# Reading a minibinder interface on a YdhG-like protein

The starting design is an 83-residue helical minibinder that lies against its target, a YdhG-like domain-containing protein, mainly through helices 2 and 3. Every structure and outcome here is computed, and none has been confirmed by experiment.

Target sequence: MEKNTPKMQFKNTDEYISSFPENVQNILNKLRDIIRESAPDAEEAISYGMPTFKLNGNLVHFAAYKNHIGFYPTPSGITAFEKELFSYKQSKGAVQFPIDKPIPFDIVKQIVEFRVKENKAKAGTKRTSTKVKSNYI

Starting binder: MKVKEFIEKFKKAEFDEESDEYPAVQRLDEIAQDENATEEEAEQFAKIVLAEFPDVTDEDIKELVKIILELQEKYKAAEAAAQ

The predicted pose of the binder on its target:
Amino acid sequence: MEKNTPKMQFKNTDEYISSFPENVQNILNKLRDIIRESAPDAEEAISYGMPTFKLNGNLVHFAAYKNHIGFYPTPSGITAFEKELFSYKQSKGAVQFPIDKPIPFDIVKQIVEFRVKENKAKAGTKRTSTKVKSNYI
Amino acid sequence: MKVKEFIEKFKKAEFDEESDEYPAVQRLDEIAQDENATEEEAEQFAKIVLAEFPDVTDEDIKELVKIILELQEKYKAAEAAAQ
């Protein structure tokens, strides 16, 4: 009756990574290791067919394509590192790292650390209410 | 979000970057930017993304694939004009 969803649906990041050639797997494992080191409390999942990390909401996503890695640290992560990312193809919430060139893992680490601080600050702000002067007259 | 609303917003390029579905938009835009992506690959990514939505039909998938391929042609044309 129904055509099943293609077996491109992955249960977890390990299954996703193992579906690629060895050279791509090495890059993806390094990305995951950097994210795990920078955000040890982040939850890993697959969303929209790509590795997803959550820490007080969406943190970062990444995916492999034919000729590049897509890195998705949300628009704030791209904006905050606009100068460091200028030479890469990018959009408001995404940057492309060519597979045939060195991946800037040091910049990735910095972006993830920024996103962790940003997400923790949002959670802290939510828990610690800042009294705004609401008494007028 | 319903699948038809998602497809319409994607087609119009009017998607809110703060929506929960924005990563899905980025995924589809990424494949559209690949000038070498085949219709088969576009269909694969359309199916992957739409699997997160309830009540998806074969017609929904076909419509999204058509939009991806049209966007791919627009990207190719824009790149050629910039050379």

Binder helix 2 crosses the target's strands. Its E30 hydrogen-bonds to target H68, Y72 and Q96, while its R27 rests against target M50 and hydrogen-bonds to Y65 and the backbone of Y48 and G49. From helix 3, binder F45 meets target Y65, I48 meets target M8, and E52 hydrogen-bonds to the backbone of target Y48. Binder E17, in a loop, touches target P75 and forms a salt bridge with K92.

All replacements are in the binder, and each mutant is built from and compared with the best design so far.

## 1. P23H and E52F

P23H in helix 2 and E52F in helix 3 are together predicted to weaken binding. Like the proline, H23 touches target H61, and it adds hydrogen bonds to target S47 and N58. F52 still lies against target Y48, but its side chain cannot hydrogen-bond to that backbone. The binder shifts, and its R27 loses the bond to target G49. These losses may outweigh the gains, though neither replacement is isolated. The starting design stays.

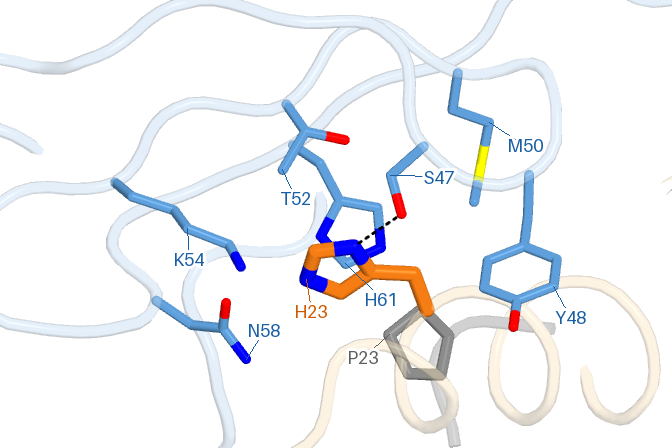
P23H near target S47, N58 and H61, with the old side chain gray, the new one orange and target residues blue. The close-ups each come from a single predicted structure, whose polar contacts are dashed; a bond that most other predictions lack is treated as absent in the text.

## 2. Q33N

With Q33N in helix 2, predicted binding is essentially unchanged. The glutamine only grazes target K89 and Q96, and the shorter asparagine grazes K89 alone. Neither amide appears to contribute much in this design, and Q33 is retained.

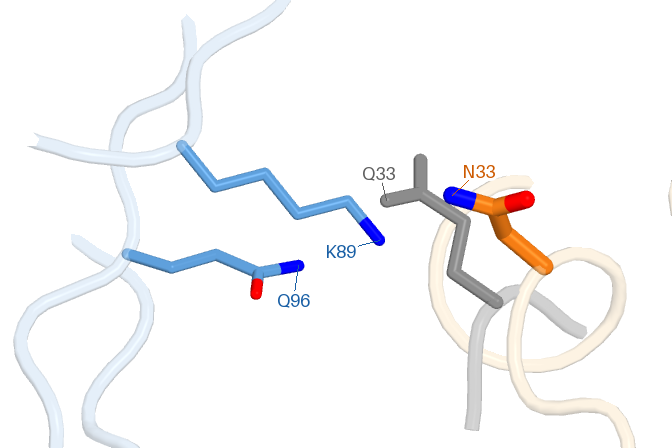
Q33N with target K89 and Q96.

## 3. A37Q

The loop replacement A37Q scores about level with the starting design. Neither side chain makes a lasting contact with the target. The binder settles differently, bringing its Q44 against target P6 and breaking the bond from its E30 to target Y72, with no clear net effect. A37 stays.

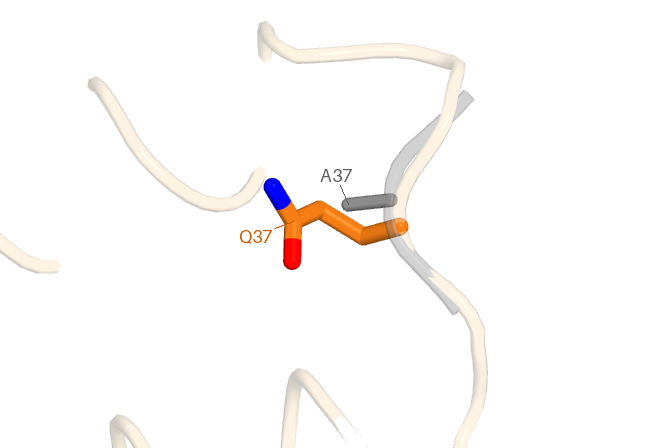
A37Q, with the old binder laid onto the new pose and no target residue close enough to draw.

## 4. E41V

Predicted affinity holds steady with E41V in helix 3. Neither glutamate nor valine engages the target consistently here, which may be why removing the charge matters so little. The replacement is not kept.

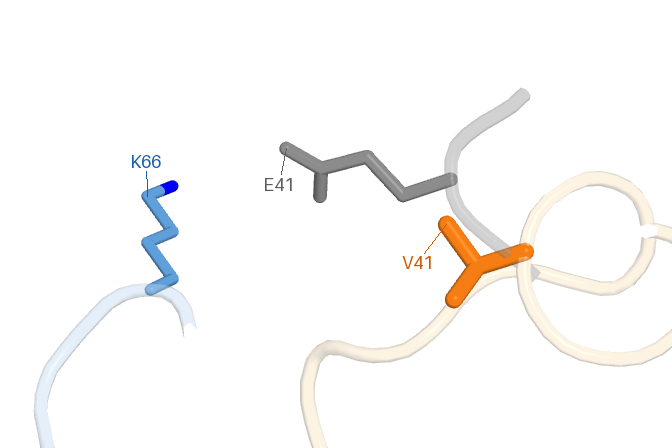
E41V with target K66.

## 5. D29F and E30D

Predicted binding is stronger with D29F and E30D, both in helix 2. D29 had no stable partner, whereas F29 lies against target K92, whose long hydrocarbon stem can suit an aromatic ring. D30 keeps the hydrogen bonds to target H68, Y72 and Q96 and adds one involving backbone with Q96.

The binder also moves, bringing its P23 against target N58, R27 against Y72 and I31 against Y65. A shorter acid may let the helix sit closer, but the credit belongs to the pair. This mutant becomes the best design so far.

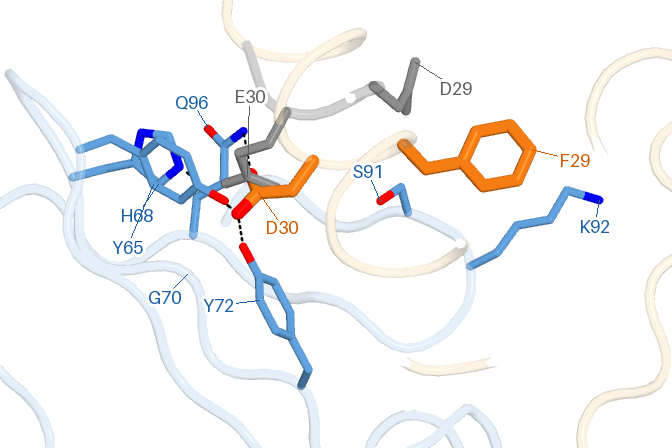
E30D and D29F with target Y65, H68, Y72, K92 and Q96.

## 6. F29M and F45Y

Combining F29M in helix 2 with F45Y in helix 3 leaves predicted binding about the same. M29 touches target S91 in place of K92. Y45 keeps the ring contact with target Y65 and also reaches P6, while binder R27 loses touch with target Y72. Both new side chains retain a large nonpolar surface, which may explain the tolerance. Neither is carried forward.

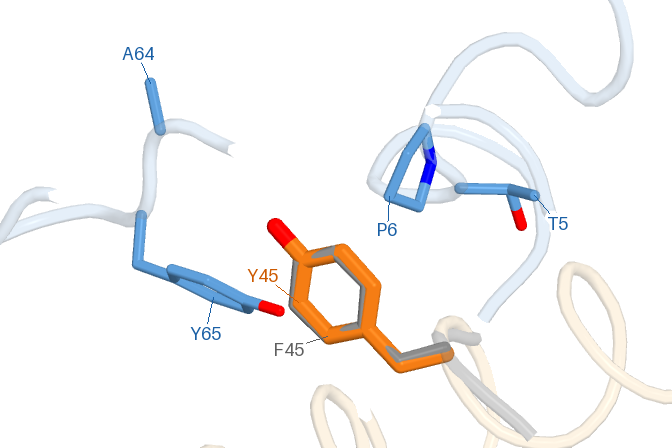
F45Y with target P6 and Y65.

## 7. Q44E

Q44E, in helix 3, makes no appreciable difference to predicted affinity. Glutamine brushes target K3 and T5, and glutamate finds no regular partner despite the nearby lysine. The position seems peripheral, and Q44 remains.

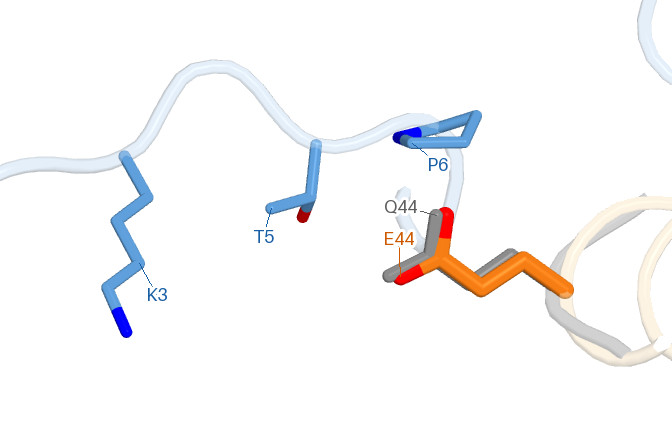
Q44E with target K3, T5 and P6.

## 8. D16E and Y22L

The mutant with D16E in a loop and Y22L in helix 2 scores below the best design so far. Position 16 stays clear of the target, and leucine touches target P75 as tyrosine did. Elsewhere, some contacts form, but binder P23 leaves target N58 and binder D30 loses its backbone-mediated bond with target Q96. The smaller leucine might seat the helix differently, although the pair leaves the cause uncertain. Both are dropped.

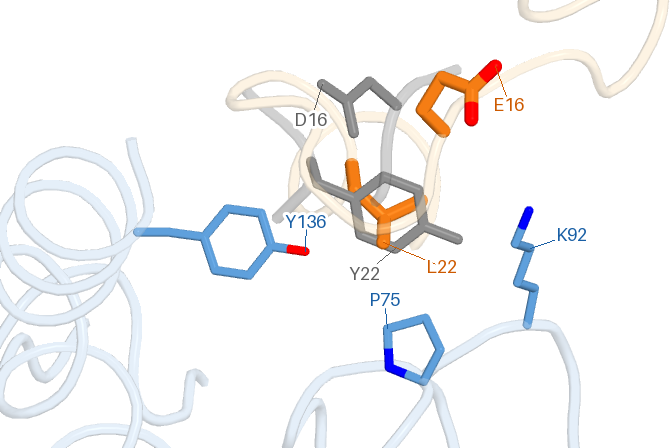
Y22L and D16E with target P75, K92 and Y136.

## 9. E17R

Predicted affinity falls with the loop replacement E17R. Both side chains touch target P75, so the direct contact explains little. Target K92 is close, and reversing the charge near a lysine plausibly trades attraction for repulsion. E17 is retained.

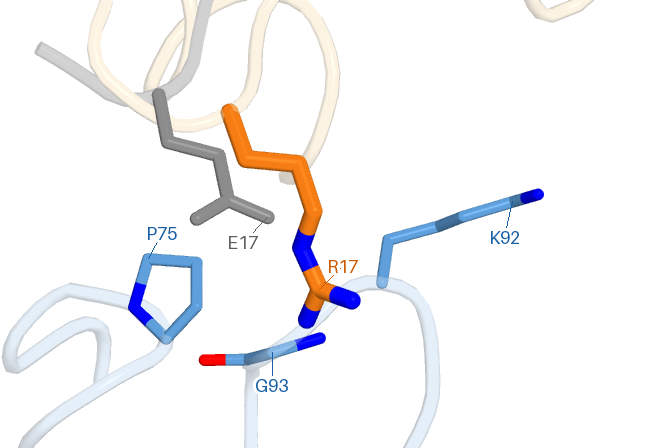
E17R with target P75, K92 and G93.

## 10. D30L and I48N

Predicted binding is sharply reduced by D30L in helix 2 together with I48N in helix 3. Leucine fits against target Y72, A94 and Q96, but the aspartate's hydrogen bonds to H68, Y72 and Q96 all disappear. N48 only skims target M8, where isoleucine made a nonpolar contact. The binder shifts, and its R27 loses the bond to target Y65. Each replacement appears to mismatch the chemistry facing it, and neither is kept.

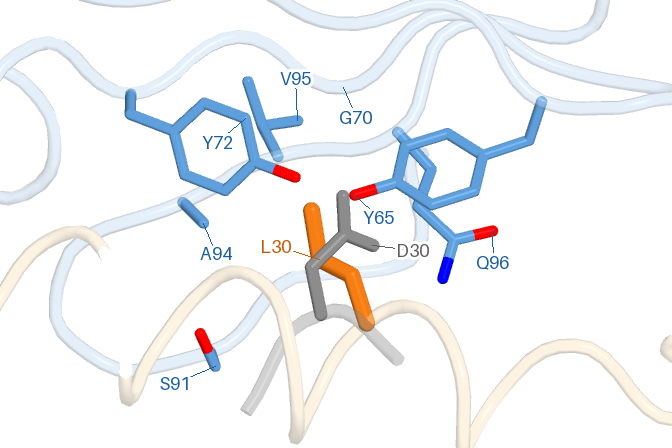
D30L with target Y65, Y72, A94 and Q96.

## 11. E41Q

E41Q in helix 3 scores far below the best design so far. Both side chains make only glancing contact with target K66, and binder R27 comes away from target Y72. Lost attraction to the lysine is conceivable, but valine also removed the charge and was harmless in the starting design. The contacts do not explain so large a fall. E41 stays.

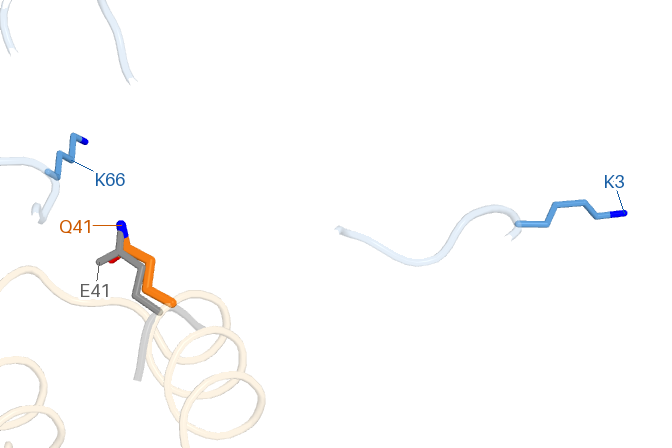
E41Q with target K3 and K66.

## 12. D30E and Q33I

Two helix 2 replacements, D30E and Q33I, give weaker predicted binding. Glutamate still hydrogen-bonds to target H68, Y72 and Q96, but the extra bond through backbone is gone. In the best design so far, Q33 hydrogen-bonds to the backbone of target Q90, whereas I33 only brushes S91 and Q96. Binder I31 and D34 also part from target Y65 and H68, respectively. This fits a preference for the shorter acid without isolating it, and the pair is discarded.

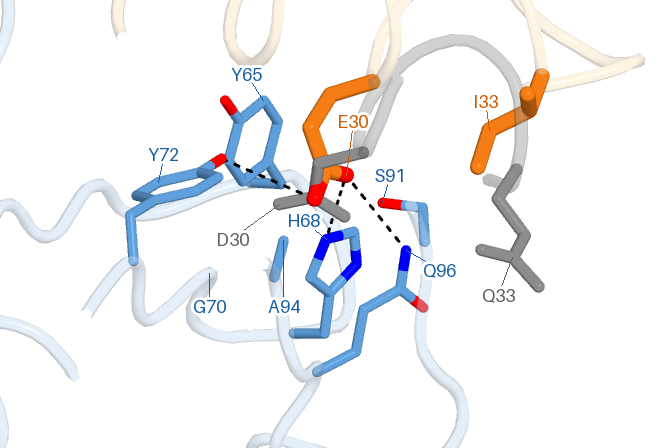
D30E and Q33I with target H68, Y72, S91 and Q96.

## 13. Q33M

Q33M in helix 2 is predicted to strengthen binding. The glutamine's bond to the backbone of target Q90 gives way to packing along K89, Q90, S91 and Q96, plus a backbone hydrogen bond with K89. Long, flexible methionine can probably follow this surface in a way that shorter asparagine and branched isoleucine cannot. Made alone, the replacement earns the credit, and this mutant is now the best design so far.

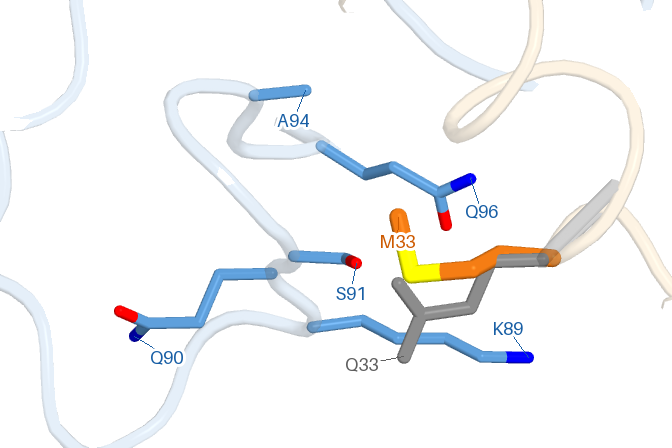
Q33M with target K89, Q90, S91 and Q96.

## 14. A13G and L71K

Predicted affinity rises with A13G in a loop and L71K in helix 4. Neither original residue has a persistent target contact, and afterward G13 merely grazes target K92 while K71 stays clear. The new contacts lie elsewhere, between binder Y22 and target K92 and between binder Y75 and target S91. An indirect adjustment of the binder is plausible, but it cannot be assigned to either replacement. Both are carried forward.

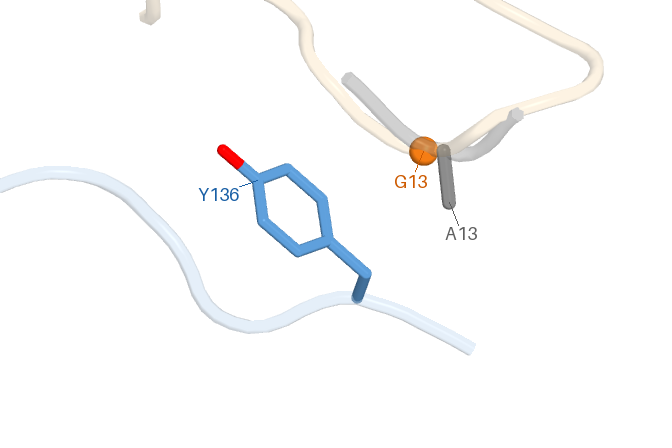
A13G with target Y136.

## 15. A24N and F45N

With A24N in helix 2 and F45N in helix 3, predicted binding is much weaker. N24 touches target Y48 as alanine did, but N45 scarcely reaches target Y65. Binder S19 and P23 also lose their contacts with target N58. Small polar side chains probably suit these aromatic surfaces poorly, though their shares of the loss are unknown. The best design so far stands.

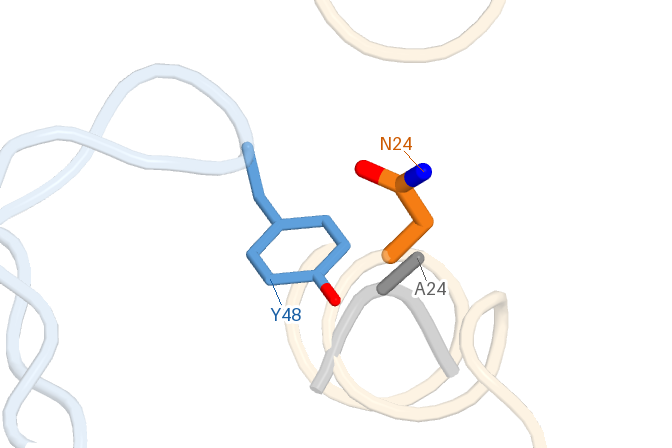
A24N with target Y48.

## 16. D34P and F45D

D34P in a loop, paired with F45D in helix 3, reduces predicted affinity. Proline gives up the aspartate's contact with target H68, although binder N36 moves in against H68 and Q96. D45 touches target Y65 and hydrogen-bonds to it, while binder D30 loses its contact there. A hydrogen bond may be a poor substitute for ring packing, but the proline could also be responsible. Neither is adopted.

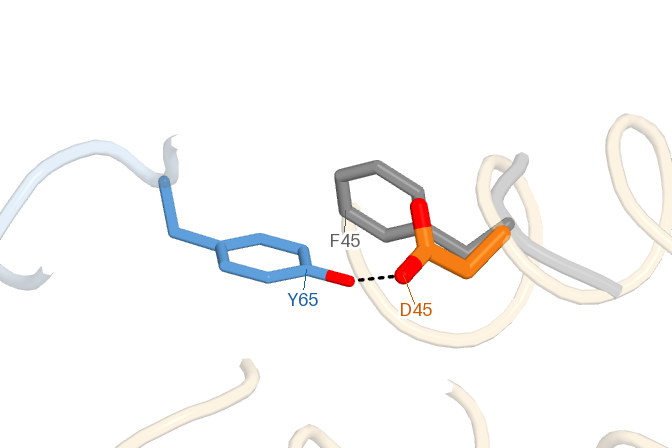
F45D with target Y65.

## 17. E17G and E21R

Predicted affinity drops steeply with E17G in a loop and E21R in helix 2. Glycine all but loses the contact with target P75. R21 hydrogen-bonds to target Y48, which glutamate only brushed, yet binder S19 loses its backbone bond with target N58. Removing these acids near a lysine-bearing surface may be costly, and glycine may loosen the loop. Both glutamates stay.

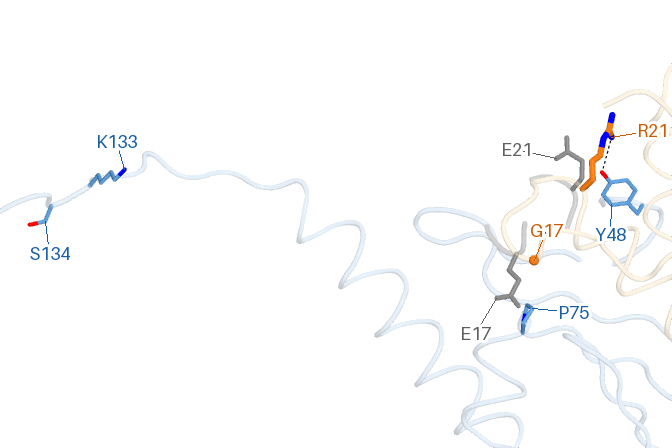
E17G and E21R with target Y48, P75, K133 and S134.

## 18. E17F and D34S

The loop replacements E17F and D34S are predicted to weaken binding greatly. F17 still touches target P75, S34 makes only faint contact with target H68 and Q96, and the bond between binder S19 and target N58 is lost. Arginine and phenylalanine both preserve the P75 contact, so charge at position 17 may matter more than packing, though D34S could share the blame here. The pair is not kept.

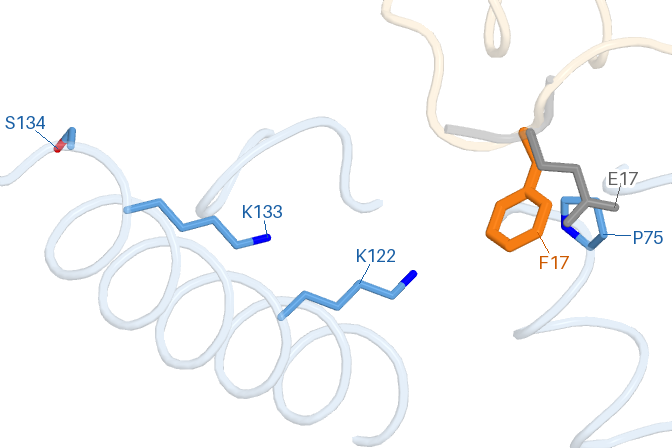
E17F with target P75, K122, K133 and S134.

## The final design

The overall best is mutant 14, which carries A13G, D29F, E30D, Q33M and L71K. Its predicted binding is far stronger than that of the starting design, and its interface is modelled with confidence.

Final binder: MKVKEFIEKFKKGEFDEESDEYPAVQRLFDIAMDENATEEEAEQFAKIVLAEFPDVTDEDIKELVKIILEKQEKYKAAEAAAQ

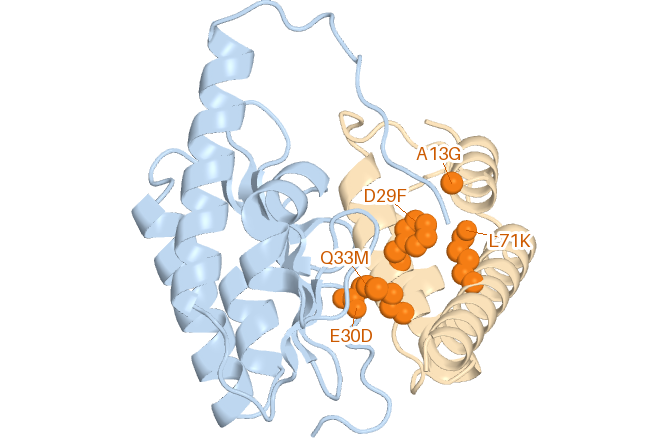
The final complex, with the target pale blue, the binder pale orange and side chains that differ from the start as orange spheres.

## What this target wants

The predictions favor an interface centered on binder helix 2. Position 30 wants an acid, with aspartate in the best design, to hydrogen-bond to target H68, Y72 and Q96. Beside it, R27 links target Y48, M50, Y65 and Y72, though it is never varied. Methionine at 33 has the clearest individual support, spreading along target K89 to S91 and against Q96.

Around this center, the favored designs have a large nonpolar side chain at binder 29 near target S91 and K92, and an aromatic ring at 45 against target Y65. They retain Y22 against target P75, P23 and A24 against target Y48, and I48 against target M8, although the evidence for these comes from paired replacements.

At the edges, the predictions favor keeping acids. Binder E17 sits near target lysines, D34 meets target H68, and in the final model binder E18, E41 and E79 form salt bridges with target K122, K66 and K89, respectively. They argue against a positive charge at 17, glutamine at 41, a nonpolar residue at 30, and small polar residues at 45 or 48. A new hydrogen bond is not enough on its own, since several mutants gain one and still fall in predicted affinity.